The binder covered a lysine-rich loop, the adjoining strands and part of a helix on an archaeal RelE/ParE family toxin from a type II toxin-antitoxin system. This surface mixed basic side chains with aromatic and aliphatic ones. All structures and effects described here were predicted by a model, and none was checked by experiment.

Target sequence: MWELKETEEFEVQFHRLSGDIQERFEEQFKQVQEDPYSIGKPLGYKWFRELKNGGIRVYYLIYDEQVLVLFVGTSDKKNQQTVINIIKHNLKMFKDFIEKGEKKL

Starting antibody Fv: VH: QVQLQQSGPELEKPGASVKISCKASGYTFTNANMNWVKQSHGKSLEWIGLIDPDDGETSYNQKFRGKATLTVDKSSSTAYMDLLSLTSEDSAVYFCARLEDYDNFRDYWGSGTPVTVSS VL: DIELTQSPAIMSASPGEKVTMTCSASSSVIAVHWYQQKSGTSPKRWIYDTSKLASGVPGRFSGSGSGNSYSLTISSVEAEDDATYYCQQALEDPLTFGSGTKVEIK

In silico complex, binder last:
């Protein structure tokens, strides 16, 4: 089973979503935990994926060596590209954090 | 079984427009973005843009804004690219491609549609 | 736009030779993908995420690199490897492909 982690920003954003949308994503998180490559649309890399429910997107990164998934953001349809660009800008930061085994992002 | 069947060769005059089709089969059309790629003779590949067939959202290479327009018809599982105001610089082979797959990051390409713009 | 420059543009090799080609990016990228295109055909993804072989790709192919500099190596070329190879970045829009390396097998 894969370890699931969240950034602090993701946690805040996710909990502001409606309860119905959160439940739909939480079912998908169970699938991600079993195999993060079996779900989620790749966004240019096999290890950068998007889940979608009700016009809302959730973004995650897959770290094979650590057997770990990091949830890094949410967006609606309008903000999709902006959020993707921000995540791509921070890929080095996320990788450094995960490789150092830090307790919290 | 995933197949992308493109429309046949086009011969056009400068100033004309052309519409290239790409019919998808062997997968759920709305589950993957459709990309378009230009290859001029003896040259590299240029990404034109993509369309998400689920909602019709597009992303374009700025170089091709105003030149190319991407659309889909969900009922026929067909993607289209319109090329406007053709010049000799538009003479190329145009590919549709599914570059993103959930399982193995596998790609699928059409066979290409040659477009020749005579002077 | 991120420019990818491949070297050499053209190379010849005899069966059994080791071949190495390079892909240089104008700014740092996270990883590159490599495509093989045989004359008259469409491209195929060959190596993804710098070093991972696509399904069905022979083990004689390998990829490596980081930052601005990436390479594709064929440990012992075979006649079927006669093709043009392109690198590709997916970090920034627009997606860009390299200039290509044409490998001709004698």
């Amino acid at each position: 089973m894969w370890e699931l982690k969240e950034t602090e920003e993701f946690e805040v954003q996710f909990h502001r979503l409606s309860g119905d949308i959160q439940e739909r994503f939480e079912e998908q998180f169970k699938q991600v935990q079993e195999d993060p490559y079996s779900i989620g649309k790749p966004l240019g890399y096999k290890w950068f994926r998007e889940l979608k429910n009700g016009g809302i997107r959730v973004y995650y990164l897959i770290y094979d060596e650590q057997v770990l998934v990091l949830f890094v953001g949410t967006s609606d349809k309008k903000n999709q590209q902006t959020v993707i660009n921000i995540i791509k800008h921070n890929l080095k930061m996320f990788k450094d954090f995960i490789e150092k085994g830090e307790k919290k992002l | 079984q995933v197949q992308l069947q493109q429309s046949g060769p086009e011969l056009e005059k400068p100033g004309a427009s052309v519409k290239i089709s790409c019919k998808a089969s062997g997968y759920t059309f709305t589950n993957a973005n459709m990309n378009w790629v230009k290859q001029s003779h003896g040259k590299s590949l240029e990404w034109i843009g993509l369309i998400d067939p689920d909602d019709g959202e597009t992303s374009y290479n700025q170089k091709f804004r105003g030149k190319a327009t991407l659309t889909v018809d969900k009922s026929s599982s067909t993607a289209y690219m319109d090329l406007l105001s053709l010049t000799s610089e538009d003479s190329a082979v145009y590919f549709c491609a599914r570059l993103e797959d959930y399982d193995n990051f596998r790609d699928y390409w059409g066979s290409g549609t040659p477009v020749t713009v005579s002077s | 736009d991120i420019e990818l420059t491949q070297s050499p543009a053209i190379m010849s090799a005899s069966p059994g030779e080791k071949v190495t080609m390079t892909c240089s990016a104008s700014s740092s990228v996270i990883a590159v993908h490599w495509y093989q295109q045989k004359s008259g055909t469409s491209p195929k993804r060959w190596i993804y995420d710098t070093s991972k072989l696509a399904s069905g790709v022979p083990g004689r192919f390998s990829g490596s690199g980081s930052g601005n500099s990436y390479s594709l190596t064929i440990s012992s070329v075979e006649a079927e490897d006669d093709a043009t190879y392109y690198c590709q970045q997916a970090l920034e829009d627009p997606l860009t492909f390299g200039s290509g390396t044409k490998v001709e097998i004698k």

Residues were numbered sequentially along each chain, not by an antibody scheme. Binder residues are marked heavy or light, and all others belong to the target. Each mutant was compared with its parent, the best design up to that point.

At the start, heavy D52, D54 and D55 in CDR-H2 formed salt bridges with target K41, K52, R57 and K77. Heavy Y102 and F105 in CDR-H3 lay along the loop from G40 to K46, while the light chain reached Y45, W47 and the helix around K88.

Heavy L99A + light K52N + light D93Y gave a large predicted loss. In the parent, heavy L99 in CDR-H3 had no stable target contact, light K52 in CDR-L2 paired with D64, and light D93 in CDR-L3 grazed Q81. Asparagine could not have preserved that salt bridge, but the mutant could not be placed reliably on the target, and no single mutation could be blamed.

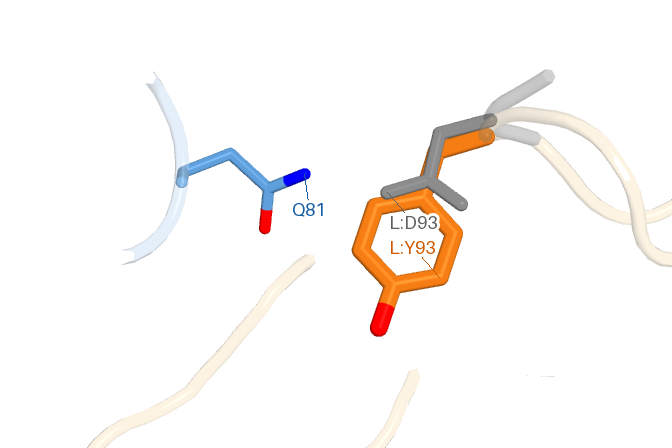
Light D93Y near target Q81, overlaid on the parent's pose, with the old side chain gray, the new one orange and the target blue. Dashes in these pictures mark polar contacts in a single prediction; the discussion ignores those that don't recur across predictions.

A large predicted loss also followed light K52N + light L91F + light D93Y. Light L91 in CDR-L3 had rested against K88 and made a backbone hydrogen bond to Y45. Phenylalanine added bulk there while the charge that paired with D64 was again removed, but without a dependable pose these effects could not be separated.

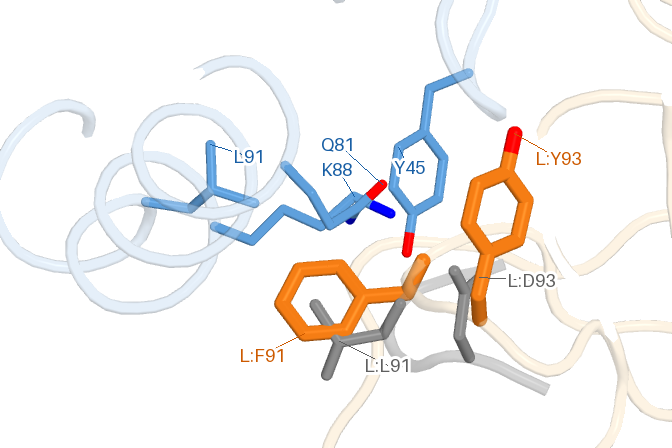
Light L91F + light D93Y overlaid on the parent's pose, with target Y45, Q81, K88 and L91.

Light L91P alone produced a large predicted loss. Proline shortened the side chain that had met K88 and constrained the backbone that had bonded to Y45. This parent's loop may not have accommodated the change, although the modelled complex was too uncertain to show why.

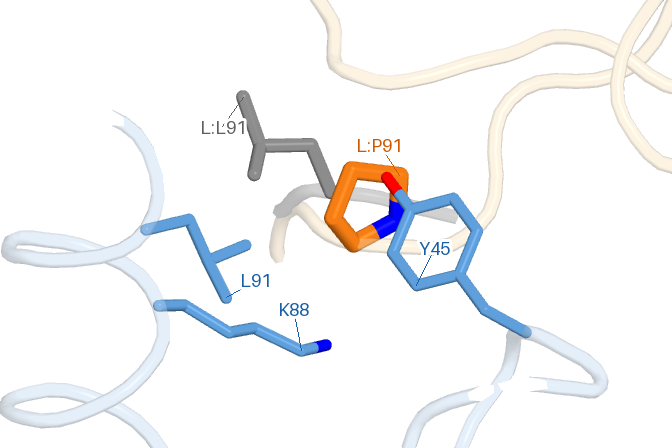
Light L91P superimposed on the parent's pose, with target Y45, K88 and L91.

Heavy D52E + light D93Y yielded a predicted gain and became the parent. Heavy D52 had paired only with K41, whereas the glutamate, longer by a methylene, also reached K52, R57 and K77, despite approaching the like-charged E50. Light Y93 merely brushed Q81, as the aspartate had. Elsewhere, light I30 gained packing against Y45, and the salt bridges from heavy D55 to R57 and from light K52 to D64 disappeared. Better reach into the basic cluster was a plausible explanation, though neither mutation was tested alone.

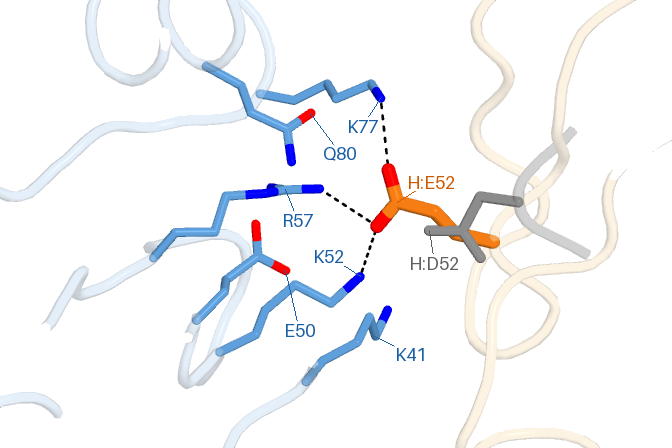
Heavy D52E among target K41, E50, K52, R57, K77 and Q80.

For heavy D54K + heavy E100N + light Y48F, the result was a large predicted loss. Heavy D54 had paired with K52, heavy E100 in CDR-H3 had lain against P42, and the framework residue light Y48 had only skimmed K46. No reliable pose emerged. A lysine facing the basic cluster would be expected to repel it, but the other mutations may have contributed.

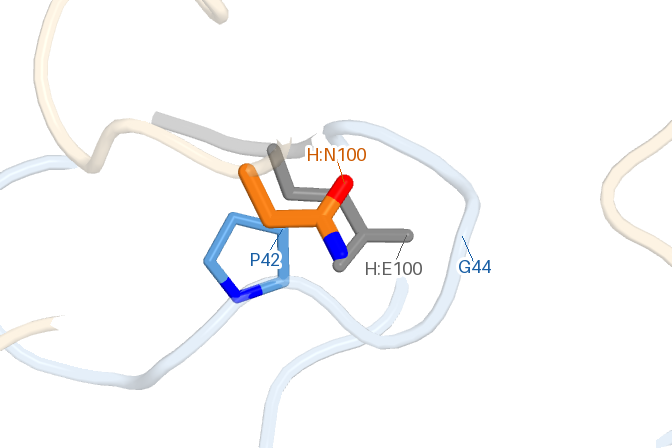
Heavy E100N beside target P42 and G44.

Light S28D left the prediction essentially unchanged and was not kept. Neither serine nor aspartate at this CDR-L1 position held a lasting contact with the target, so the added charge apparently found no partner.

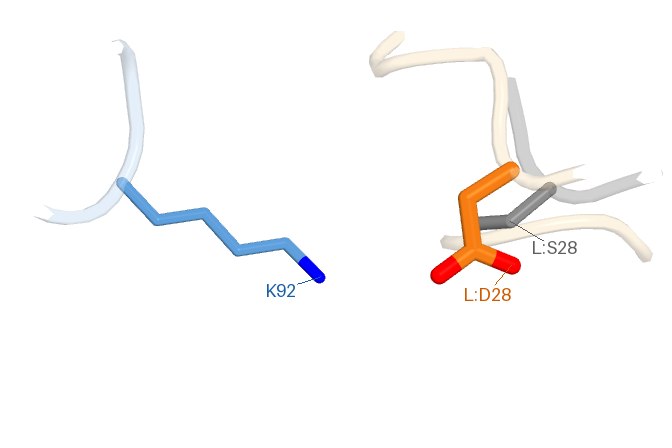
Light S28D with target K92.

Light E92D led to a predicted loss. The glutamate in CDR-L3 had made no consistent contact, and the shorter aspartate formed a hydrogen bond to H89. Across the interface, however, heavy E52 lost its salt bridge with K77, which may have outweighed the new bond in this parent.

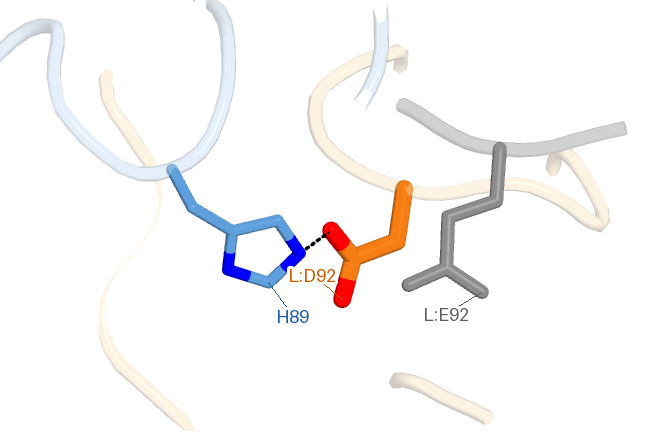
Light E92D with target H89.

Heavy Y102E + heavy D103F incurred a large predicted loss. Heavy E102 kept the backbone hydrogen bond to R49 but not the tyrosine's packing against S38. Heavy D103 had made glancing contacts with Y37, S38 and K46, of which phenylalanine retained only Y37. Heavy E52 also lost R57 and K77, and heavy F105 left G44, suggesting that the altered CDR-H3 disturbed the fit well beyond the mutated pair.

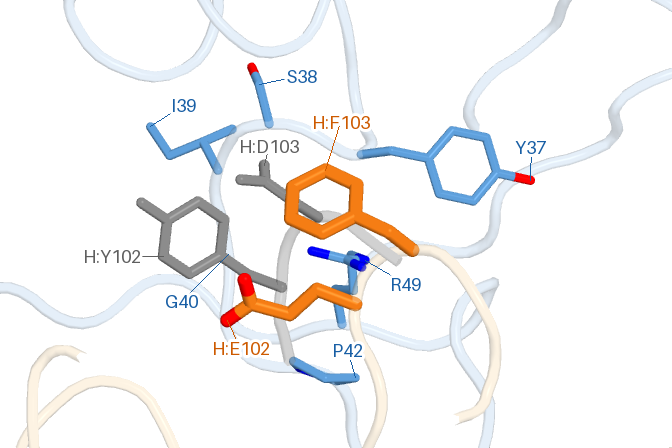
Heavy Y102E + heavy D103F with target Y37, S38, I39, G40, P42 and R49.

Heavy T30V + light L91P + light E92D brought a predicted gain, and all three were carried forward. Heavy position 30 in CDR-H1 had no persistent contact before or after. Light P91 gave up the leucine's backbone hydrogen bonds to Y45 and K88 and its packing against K88, settling instead on the hydrophobic L43 and I84. Light D92 now lay against K88 and formed a salt bridge with it. Heavy E57 gained a salt bridge with K52, and backbone hydrogen bonds appeared from heavy T58 to K77 and from light A31 to Y45, while light A90 left G44.

Each light mutation alone had given a predicted loss, although the proline had been tried in an earlier parent. They may have cooperated, with aspartate taking over K88 as proline occupied the hydrophobic patch, but a contribution from heavy T30V could not be excluded.

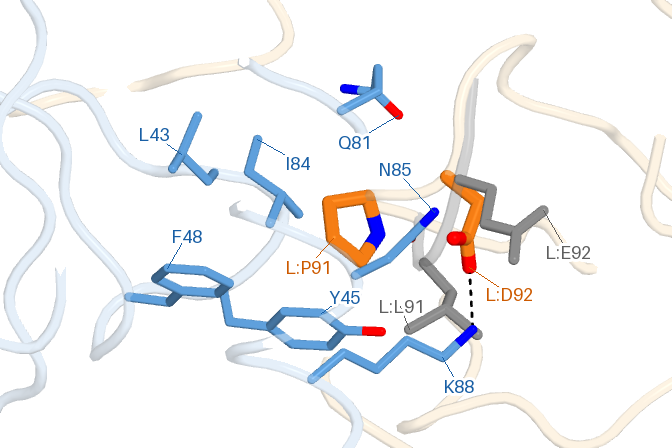
Light L91P + light E92D, with the parent overlaid on the new pose, among target L43, Y45, F48, Q81, I84, N85 and K88.

Heavy S59D caused a large predicted loss. At this CDR-H2 position, a hydrogen bond to K77 became a salt bridge, so the contacts did not explain the result. One possibility was that another carboxylate in an already acidic loop cost more in repulsion and desolvation than it returned.

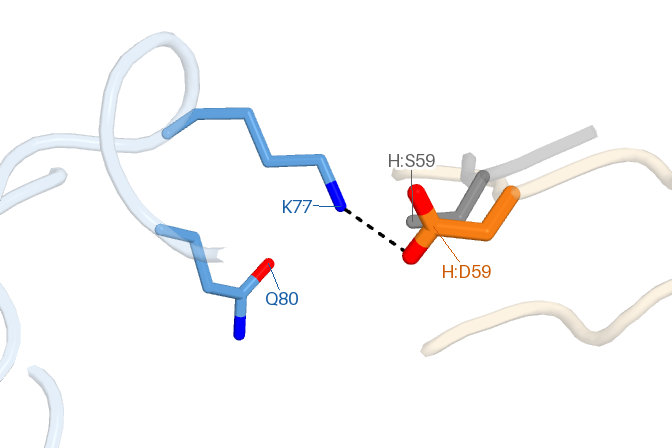
Heavy S59D near target K77 and Q80.

With light P91Y + light D92G, the predicted loss was large. Tyrosine put a bulky ring where proline had fitted against L43 and I84, and glycine removed the side chain that paired with K88. Both substitutions could also have loosened CDR-L3, but the mutant's placement was too uncertain to confirm this.

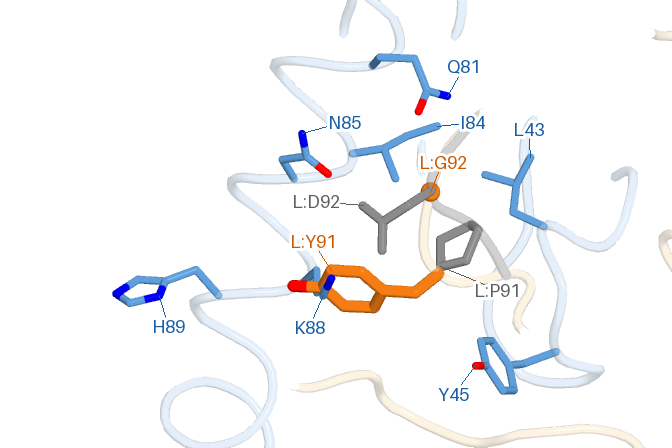
Light P91Y + light D92G overlaid on the parent's pose, with target L43, Y45, Q81, I84, N85, K88 and H89.

Heavy Y102D + light D49N likewise showed a large predicted loss. Heavy Y102 had lain against K41 and P42; the aspartate kept P42 and added a salt bridge with R49. In CDR-L2, light N49 stayed against Y45 but lacked the parent's hydrogen bond to W47, for which a carboxylate was probably the better acceptor. Either mutation could have been responsible.

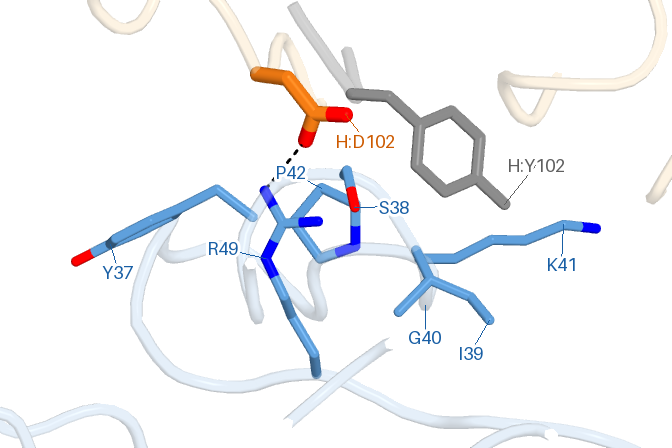
Heavy Y102D with target Y37 through P42 and R49.

Light A31S resulted in a large predicted loss. The alanine in CDR-L1 had both packed against Y45 and made a backbone hydrogen bond to it. No trustworthy pose was obtained with serine, suggesting that this close contact had little tolerance for an added hydroxyl.

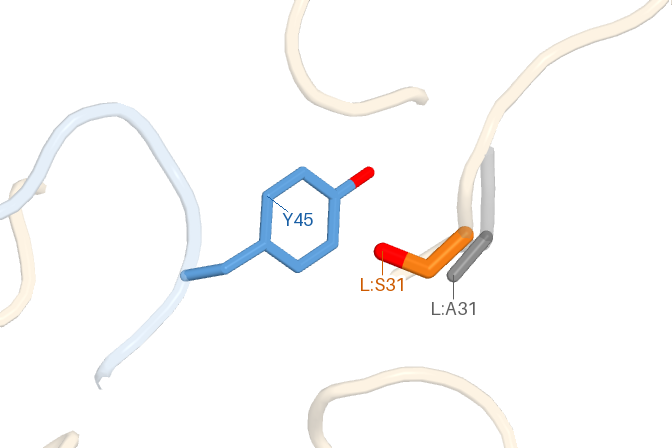
Light A31S superimposed on the parent's pose beside target Y45.

Heavy E52W + light I30M registered a large predicted loss. Tryptophan removed the charge that had engaged K41, K52, R57 and K77. Flexible methionine replaced a branched CDR-L1 side chain seated against target Y45, W47, K88 and L91. The missing charge seemed the likelier cause, but the mutations were not separated and the binding mode was unresolved.

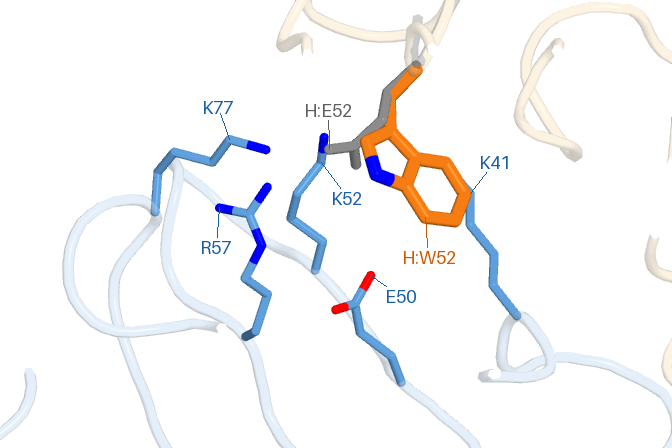
Heavy E52W overlaid on the parent's pose, with target K41, E50, K52, R57 and K77.

Heavy Y102N gave a predicted gain and was retained. The tyrosine's packing against K41 and P42 was exchanged for a hydrogen bond to R49. This single mutation indicated that the ring was dispensable and that a small, neutral amide probably suited the site better. Glutamate and aspartate had been tried here only alongside other mutations, so their losses could not be assigned to charge alone.

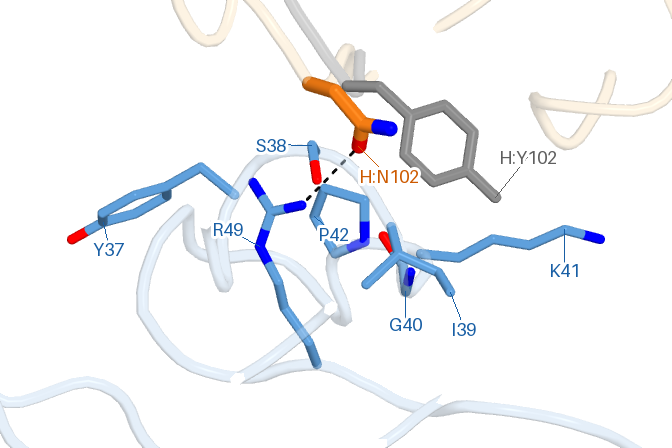
Heavy Y102N with target Y37 through P42 and R49.

The best design overall was heavy T30V + heavy D52E + heavy Y102N + light L91P + light E92D + light D93Y. It showed a large predicted gain over the start, and its interface was modelled with confidence.

Final sequence: VH: QVQLQQSGPELEKPGASVKISCKASGYTFVNANMNWVKQSHGKSLEWIGLIEPDDGETSYNQKFRGKATLTVDKSSSTAYMDLLSLTSEDSAVYFCARLEDNDNFRDYWGSGTPVTVSS VL: DIELTQSPAIMSASPGEKVTMTCSASSSVIAVHWYQQKSGTSPKRWIYDTSKLASGVPGRFSGSGSGNSYSLTISSVEAEDDATYYCQQAPDYPLTFGSGTKVEIK

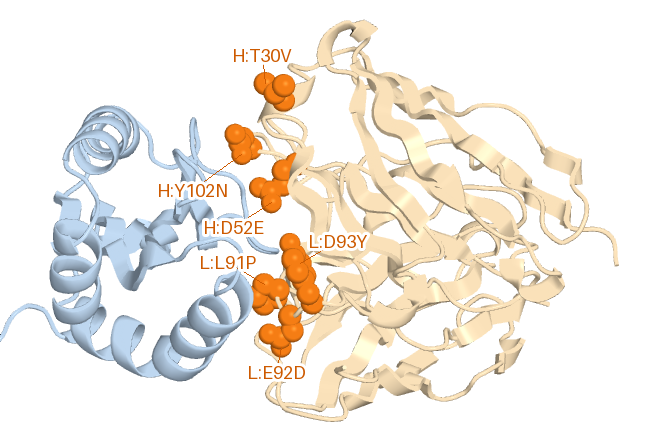
The final complex, with the target pale blue, the binder pale orange and side chains that differ from the start as orange spheres.

Taken together, the predictions favored an acidic CDR-H2 facing target K41, K52, R57 and K77, with a long carboxylate at heavy 52, supporting acids at heavy 54, 55 and 57, and a neutral serine at heavy 59. In CDR-H3, they favored asparagine at heavy 102 toward R49, while the unvaried heavy F105 covered P42 and G44 to K46. Around Y45 and W47, the preferred design kept branched light I30, small light A31 and the hydrogen bond acceptor light D49. Proline at light 91 against L43 and I84 and aspartate at light 92 against K88 were favored in combination, though not singly. The clearest changes to avoid were an extra acid at heavy 59 and a hydroxyl at light 31. Removing the acids at heavy 52 or 54 and placing an aromatic ring at light 91 were also disfavored, although that evidence came only from combined mutations.